Client: Which surface of Thermotoga maritima glucokinase does this nanobody cover? Here are the sequences.

Target: MPKLKLIGVDLGGTTFSVGLVSEDGKILKKVTRDTLVENGKEDVIRRIAETILEVSDGEEAPYVGIGSPGSIDRENGIVRFSPNFPDWHNVPLTDELAKRTGKKVFLENDANAFVLGEKWFGAGRGHDHIVALTLGTGIGGGVVTHGYLLTGRDGIGAELGHVVVEPNGPMCNCGTRGCLEAVASATAIRRFLREGYKKYHSSLVYKLAGSPEKADAKHLFDAARQGDRFALMIRDRVVDALARAVAGYIHIFNPEIVIIGGGISRAGEILFGPLREKVVDYIMPSFVGTYEVVASPLVEDAGILGAASIIKERIGG

Starting nanobody: EVQLVESGGGLVQPGGSLRLSCAASGFTFSEYAMYWVRQAPGKGLEWVSEISGSGGDTKYPDSVKGRFTISRDNAKNTLYLQMNSLRPEDTAVYYCAADYSYGKWTSEFDVRGQGTLVTVSS

Predicted structure:
Amino acid sequence: MPKLKLIGVDLGGTTFSVGLVSEDGKILKKVTRDTLVENGKEDVIRRIAETILEVSDGEEAPYVGIGSPGSIDRENGIVRFSPNFPDWHNVPLTDELAKRTGKKVFLENDANAFVLGEKWFGAGRGHDHIVALTLGTGIGGGVVTHGYLLTGRDGIGAELGHVVVEPNGPMCNCGTRGCLEAVASATAIRRFLREGYKKYHSSLVYKLAGSPEKADAKHLFDAARQGDRFALMIRDRVVDALARAVAGYIHIFNPEIVIIGGGISRAGEILFGPLREKVVDYIMPSFVGTYEVVASPLVEDAGILGAASIIKERIGG
Amino acid sequence: EVQLVESGGGLVQPGGSLRLSCAASGFTFSEYAMYWVRQAPGKGLEWVSEISGSGGDTKYPDSVKGRFTISRDNAKNTLYLQMNSLRPEDTAVYYCAADYSYGKWTSEFDVRGQGTLVTVSS
């Protein structure tokens, strides 16, 4: 039997990427373009469609999976709204792309696509109970339970980044205070580093970055590996926030595996070692030894592979 | 400051060869995967090759597999792309790129050099 090739679209507010993916998760071709949200939704949709056709030229690839930020109606292929696309209201994205490409298009939220990517191509393979987090500019989450994506009553479940971990903590862009996203995201880390400069300007973080304005998570973790006291203080806050959240997910979902992706997960053991230890401090004894906490193996391919996995989920599952 | 500087581009006939270089500075080169990407006029950025930080794992799209070889010299902080059996459709500006940033940040998540032009024409 000829193996179908999968098309994954990782749609973001700044760029989108389209990948051609083998059934076993190898990226065969990938094209990235600026999203240019300011040009309007018709231009964005047209440019996505053109890129789909560019990537799939000469290939047997009748299906497209698209991961989109925001609230989606997955049954009807509609993006209800997204902070990344302020003027998008109930956009029939799958129908519009199907018209322009002649392909069958499936839509999922980008964080849910991430956990599906892990289920089909990543560390979630062979597991029916998966919790996944992506630690980037925000924190997205997804849950597979009993082998199926958890979507909730209205399709908006598993907003894992918005559990409260610091009741009197920083304001979150969602309008509440102390969300995991407000403490452990790349955005949160940059804010802590800018705010900390006045008191901690001698920290190695700022020497590595060259200025407080350029300081980011990479500089934080590099400095933490070298024993910098300020970097370790911020790392410990991030670890504690993640541990509280992950402990909650363990208690609620009883997962086989907790997968952490996104750029911050590249920190490696300076993050994951303390995180695994700290999670134990927050769980009931009956959960010790029932789960693993791992970095996503998909890394920067996670967006495209997650989008492609929507096809496998909808057709193969 | 992270810098990537590409060189080695030029005009070559179909079937010819070129070797591109990318000099890296401002980060611990050996810790990061490195990439070659290319952009033909009016097209998006196309992934061309990837190499792990150690150099032990390489990946290619089908369009260049068997013709292009990515390599790195971690002692010299230099990335290479050996391009053989060049075709007119390989004509593009070639960029090296590093996965420097954590997460989907703004432009600093995706560090690229200024590029080097490769033209394949008879």

Consultant: The modelled site runs from a set of beta strands across loops to neighbouring helices, mixing acidic, basic and nonpolar side chains. Every structure and outcome here is a computational prediction, and none comes from an assay. Residues are numbered sequentially along each chain, without an antibody scheme. Each trial edits the template, meaning the best design so far. At first that is the starting nanobody, which has no reliable placement on the target.

Client: Trial 1 is A33D+T106G+F109Y, in the binder's CDR1 and CDR3 loops. What happens?

Consultant: With the template unplaced, the old residues have no contacts to assign. The predicted effect is neutral. Adding an acid, removing the threonine side chain and giving the ring a hydroxyl leave the binder just as unsettled, so the edits are dropped.

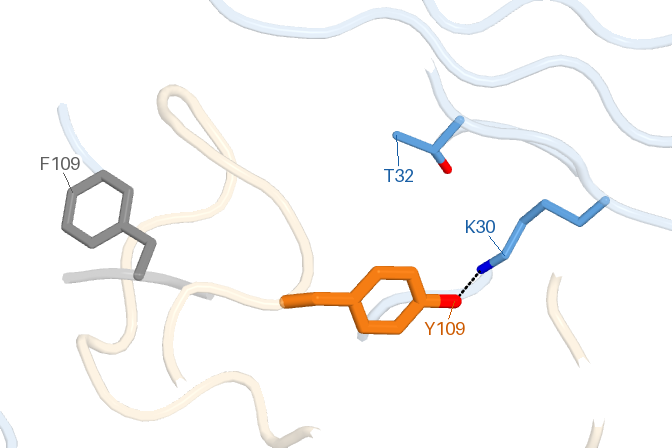
F109Y near target K30 and T32, with the old binder laid onto the new pose, the old side chain gray, the new one orange and target residues blue. Each close-up shows one of several predicted models, with close polar atoms joined by dashes; the text counts only contacts that most of the models share.

Client: Trial 2 stays within CDR3: S101D+K104S+T106G.

Consultant: Again the old residues have no known partners, and the prediction is unchanged. The loop becomes more negative without finding a dependable position, and the template stays.

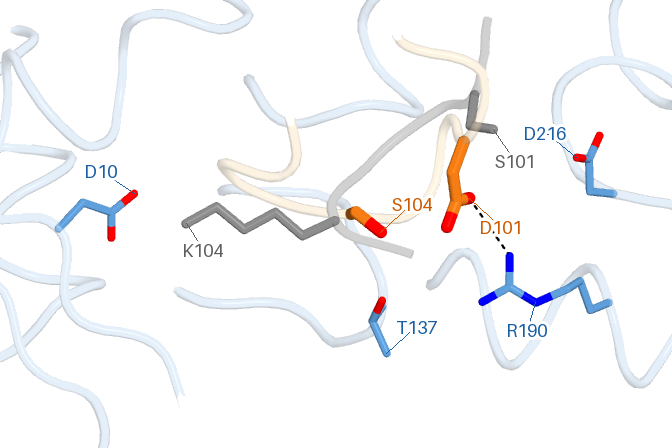
S101D+K104S with target D10, T137, R190 and D216.

Client: What about trial 3, T106G+S107D+F109Y?

Consultant: These residues lie late in CDR3, with no established contacts. The predicted effect is about neutral. Glycine and tyrosine, now with an acid at 107, still yield no trustworthy complex, so nothing is kept.

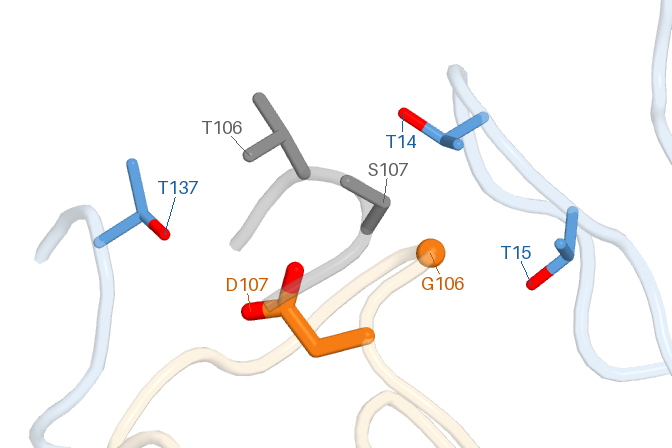
T106G+S107D with target T14, T15 and T137, the old binder overlaid on the new pose.

Client: Trial 4, D99Y+Y102E, trades the places of an acid and a ring in CDR3.

Consultant: Neither old residue has a defined partner, and the design fares as poorly as the template. Its placement remains too uncertain to interpret, and the edits are left behind.

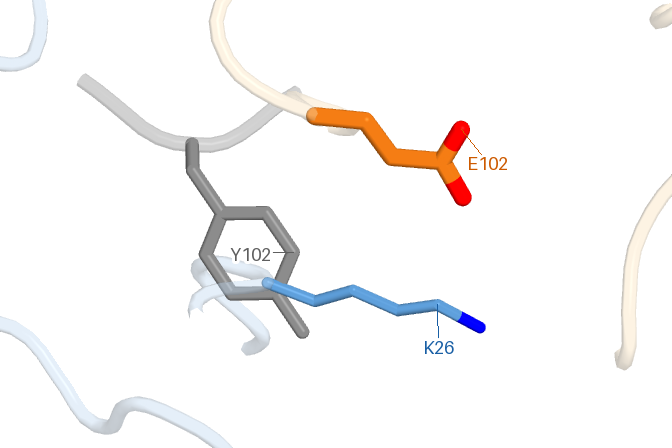
Y102E with target K26.

Client: Trial 5 is Y35R alone, in CDR1.

Consultant: The tyrosine has no assignable contact. Replacing it has no predicted effect. The added positive charge does not settle the binder, so the starting design remains the template.

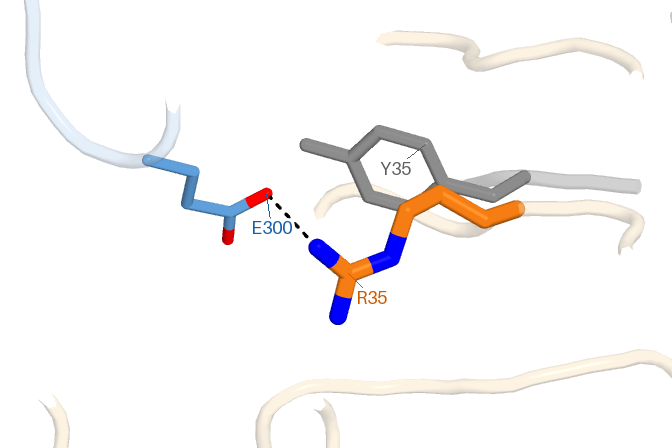
Y35R with target E300.

Client: Trial 6 is K104D+T106G+F109Y.

Consultant: These CDR3 residues also begin without known contacts. The predicted effect is large and positive, and this becomes the template. Binder D104 hydrogen-bonds to the backbone of target T137, while G106 grazes target T15 and Y109 brushes target K30 and T32.

A short carboxylate suits a backbone amide, and glycine may let the loop bend into place. Trials 1 and 3 also contain T106G+F109Y, which points toward K104D, but each adds an acid elsewhere that could interfere. The credit therefore belongs to the combination.

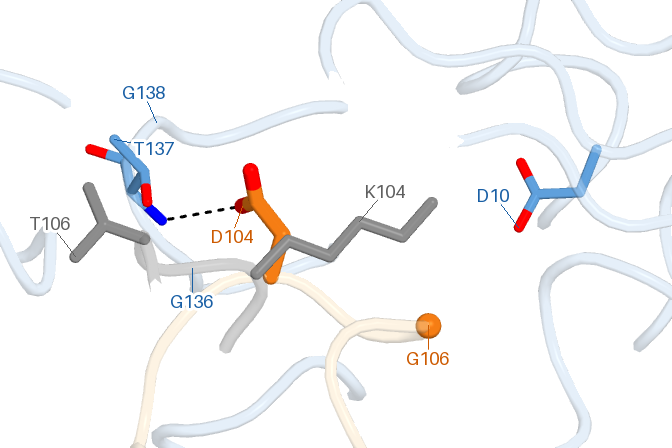
K104D+T106G with target D10, G136, T137 and G138.

Client: Trial 7 spans CDR2 and CDR3 with D57W+A98R+D104E.

Consultant: Binder D57 and A98 have no lasting target contact, and D104 bonds to the target's T137 backbone. Here the predicted effect is strongly negative, and the template stays. The binder no longer has a reliable position. Glutamate may be too long for that backbone bond, though the added bulk at 57 or 98 could also be responsible.

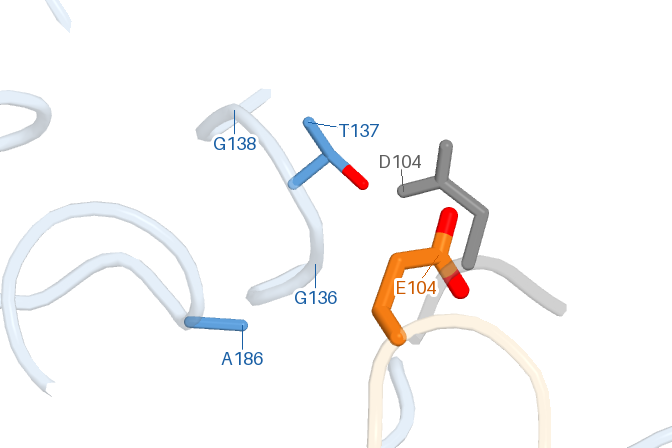
D104E with target G136, T137, G138 and A186.

Client: And trial 8, A98R+D99E+D104E?

Consultant: Binder A98 has no steady partner, D99 forms a salt bridge with target R266, and D104 holds the target's T137 backbone. A large negative effect is predicted, and the edits are discarded. No dependable interface remains. This trial shares A98R+D104E with the previous one, which casts suspicion on those edits without separating them.

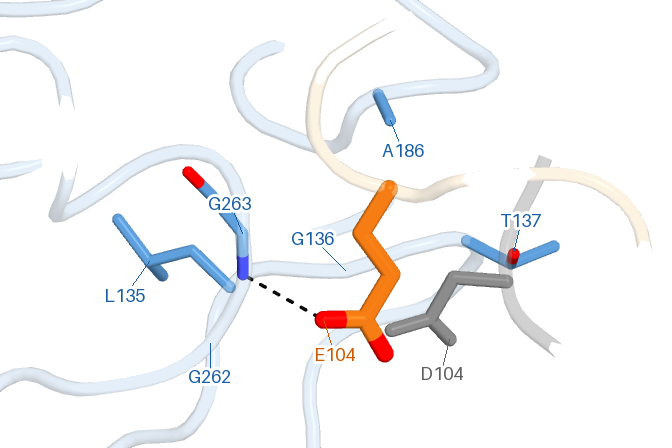
D104E among target L135, G136, T137, A186, G262 and G263, with the old binder superimposed on the new pose.

Client: Trial 9 is Y102W+D104K+W105Y.

Consultant: Binder Y102 rests against target A217, K218, F221, G263, I264 and R266. D104 has its backbone bond, and W105 lies against target F114, T134, A302 and G303. The predicted effect is roughly neutral, so the template is retained.

W102 occupies much the same patch, exchanging target I264 for A267, and Y105 keeps its predecessor's neighbours. K104 forms salt bridges with target D10 and D110, plus a backbone hydrogen bond with target G263. Elsewhere, binder Y32, K43 and D62 gain contacts and some repulsion between acids eases, but D99 loses its bridge to target R266. Gains and losses may cancel. In this setting, position 104 evidently need not be aspartate.

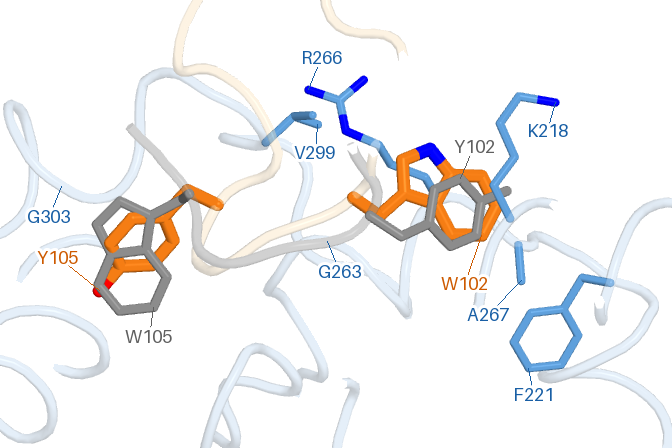
Y102W+W105Y with target K218, F221, G263, R266, A267, V299 and G303.

Client: Trial 10 changes much of CDR3: A98R+D99E+Y100P+Y102W+W105Y.

Consultant: In the template, A98 has no steady contact, D99 pairs with target R266, and Y100 leans on target K218. Y102 covers the patch around target F221, and W105 the one around target F114. The predicted effect is positive, and all these edits carry forward.

R98 and P100 make no lasting target contact. E99 keeps the salt bridge, and W102 again reaches target A267. Y105 shifts onto target G262, G263, V299 and E300, hydrogen-bonding to the G262 backbone. The backbone of binder G103 takes over from D104 in bonding to target T137.

Proline may stiffen the loop so that the new rings fit while the bridge survives, but no edit is isolated. A98R and D99E are tolerated here, making D104E the likelier culprit in trials 7 and 8.

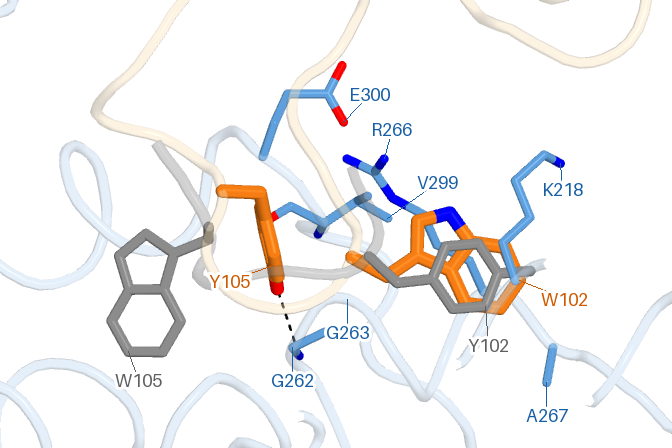
Y102W+W105Y with target K218, G262, G263, R266, A267, V299 and E300.

Client: Trial 11 is E31A, in CDR1.

Consultant: Binder E31 hydrogen-bonds through its backbone to target K218, and its charge sits near the similarly negative target D222. The predicted effect is sharply negative, so E31 stays. With alanine, the binder cannot be placed reliably. Those contacts do not explain this, since alanine could keep the backbone bond and relieve the repulsion. Perhaps the glutamate's attraction to K218 matters more.

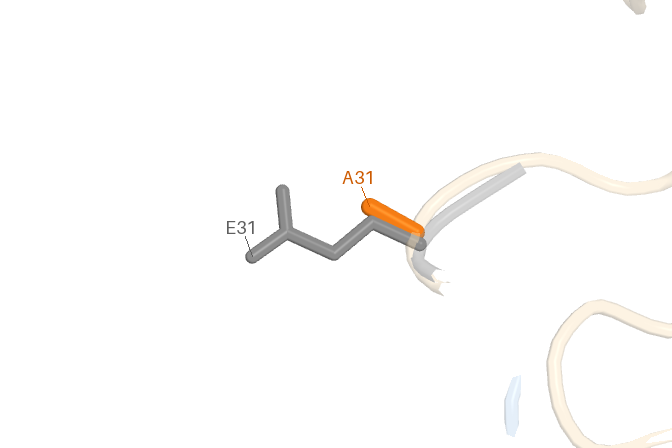
E31A with the old binder laid onto the new pose and no target residue near enough to draw.

Client: Trial 12 reverses a charge in CDR2 with E50R.

Consultant: Binder E50 sits close to another acid, target E300. The edit has a positive predicted effect and joins the template. R50 lies against E300 and forms a salt bridge with it. As this is the only edit, turning repulsion into attraction is the likely reason.

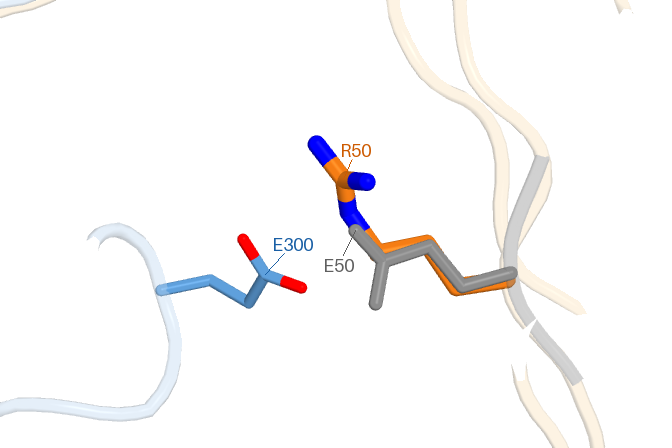
E50R with target E300.

Client: How does trial 13, K59Y+P100W+W102F, fare?

Consultant: Binder K59, in CDR2, bridges to target E300 and D301. P100 just grazes target R266, and W102 covers the patch around target F221. The predicted effect is large and negative, leaving the template as it is. The complex loses its defined arrangement. Removing the positive charge, loosening the loop while adding bulk, or shrinking the ring could each contribute.

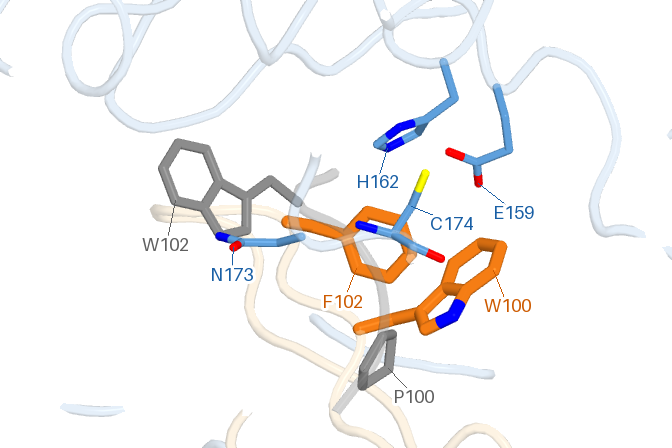
P100W+W102F with target E159, H162, N173 and C174, the old binder overlaid on the new pose.

Client: Trial 14 is R50V+G103Q.

Consultant: Binder R50 pairs with target E300, while G103 lightly contacts target G136, T137, A186 and G263. A strongly negative effect is predicted, and neither edit is kept. No credible placement emerges. Valine cannot make the salt bridge, and glutamine may crowd a tight turn. Earlier templates sit on the target even with E50, which suggests that the lost bridge is not the whole explanation.

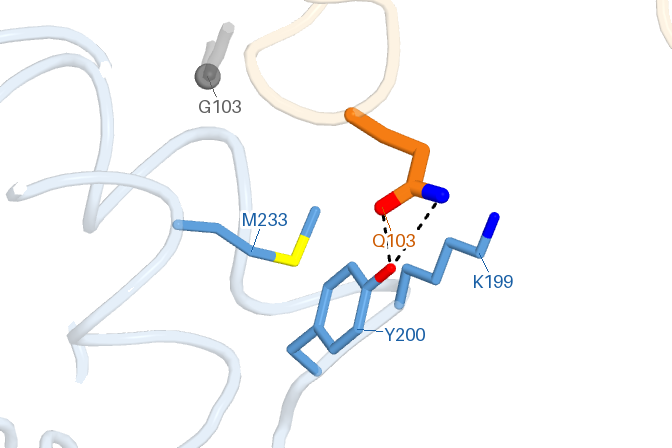
G103Q with target K199, Y200 and M233, the old binder superimposed on the new pose.

Client: Which design is best overall?

Consultant: The one from trial 12, predicted to be far better than the start. It carries E50R+A98R+D99E+Y100P+Y102W+K104D+W105Y+T106G+F109Y and has a well-defined modelled interface.

Final nanobody: EVQLVESGGGLVQPGGSLRLSCAASGFTFSEYAMYWVRQAPGKGLEWVSRISGSGGDTKYPDSVKGRFTISRDNAKNTLYLQMNSLRPEDTAVYYCAREPSWGDYGSEYDVRGQGTLVTVSS

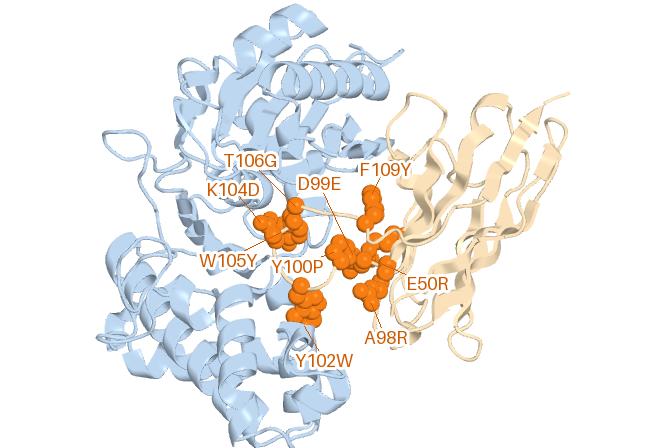
The whole final complex, with the target pale blue, the binder pale orange and side chains that differ from the start as orange spheres.

Client: So what does this target want from a binder?

Consultant: The predictions favor charges matched patch by patch. Positive side chains at binder 50 and 59 face the target's acidic E300 and D301 patch, while acids at binder 31 and 99 meet target K218 and R266. Single edits make the evidence clearest at 31 and 50. A large aromatic at binder 102, tryptophan or tyrosine, suits the helical patch around target F221, with binder S101 hydrogen-bonding to target D216 nearby.

Unedited residues also carry the modelled interface. Framework L45, W47 and D62 make backbone hydrogen bonds with target T32, K30 and L28, respectively, and binder E108 forms a salt bridge with target K30.

The predictions disfavor alanine at binder 31 and an acid at 50. Less certainly, because these edits come in groups, they argue against glutamate at 104, a bulky replacement for G103, and giving up K59, P100 and W102 together.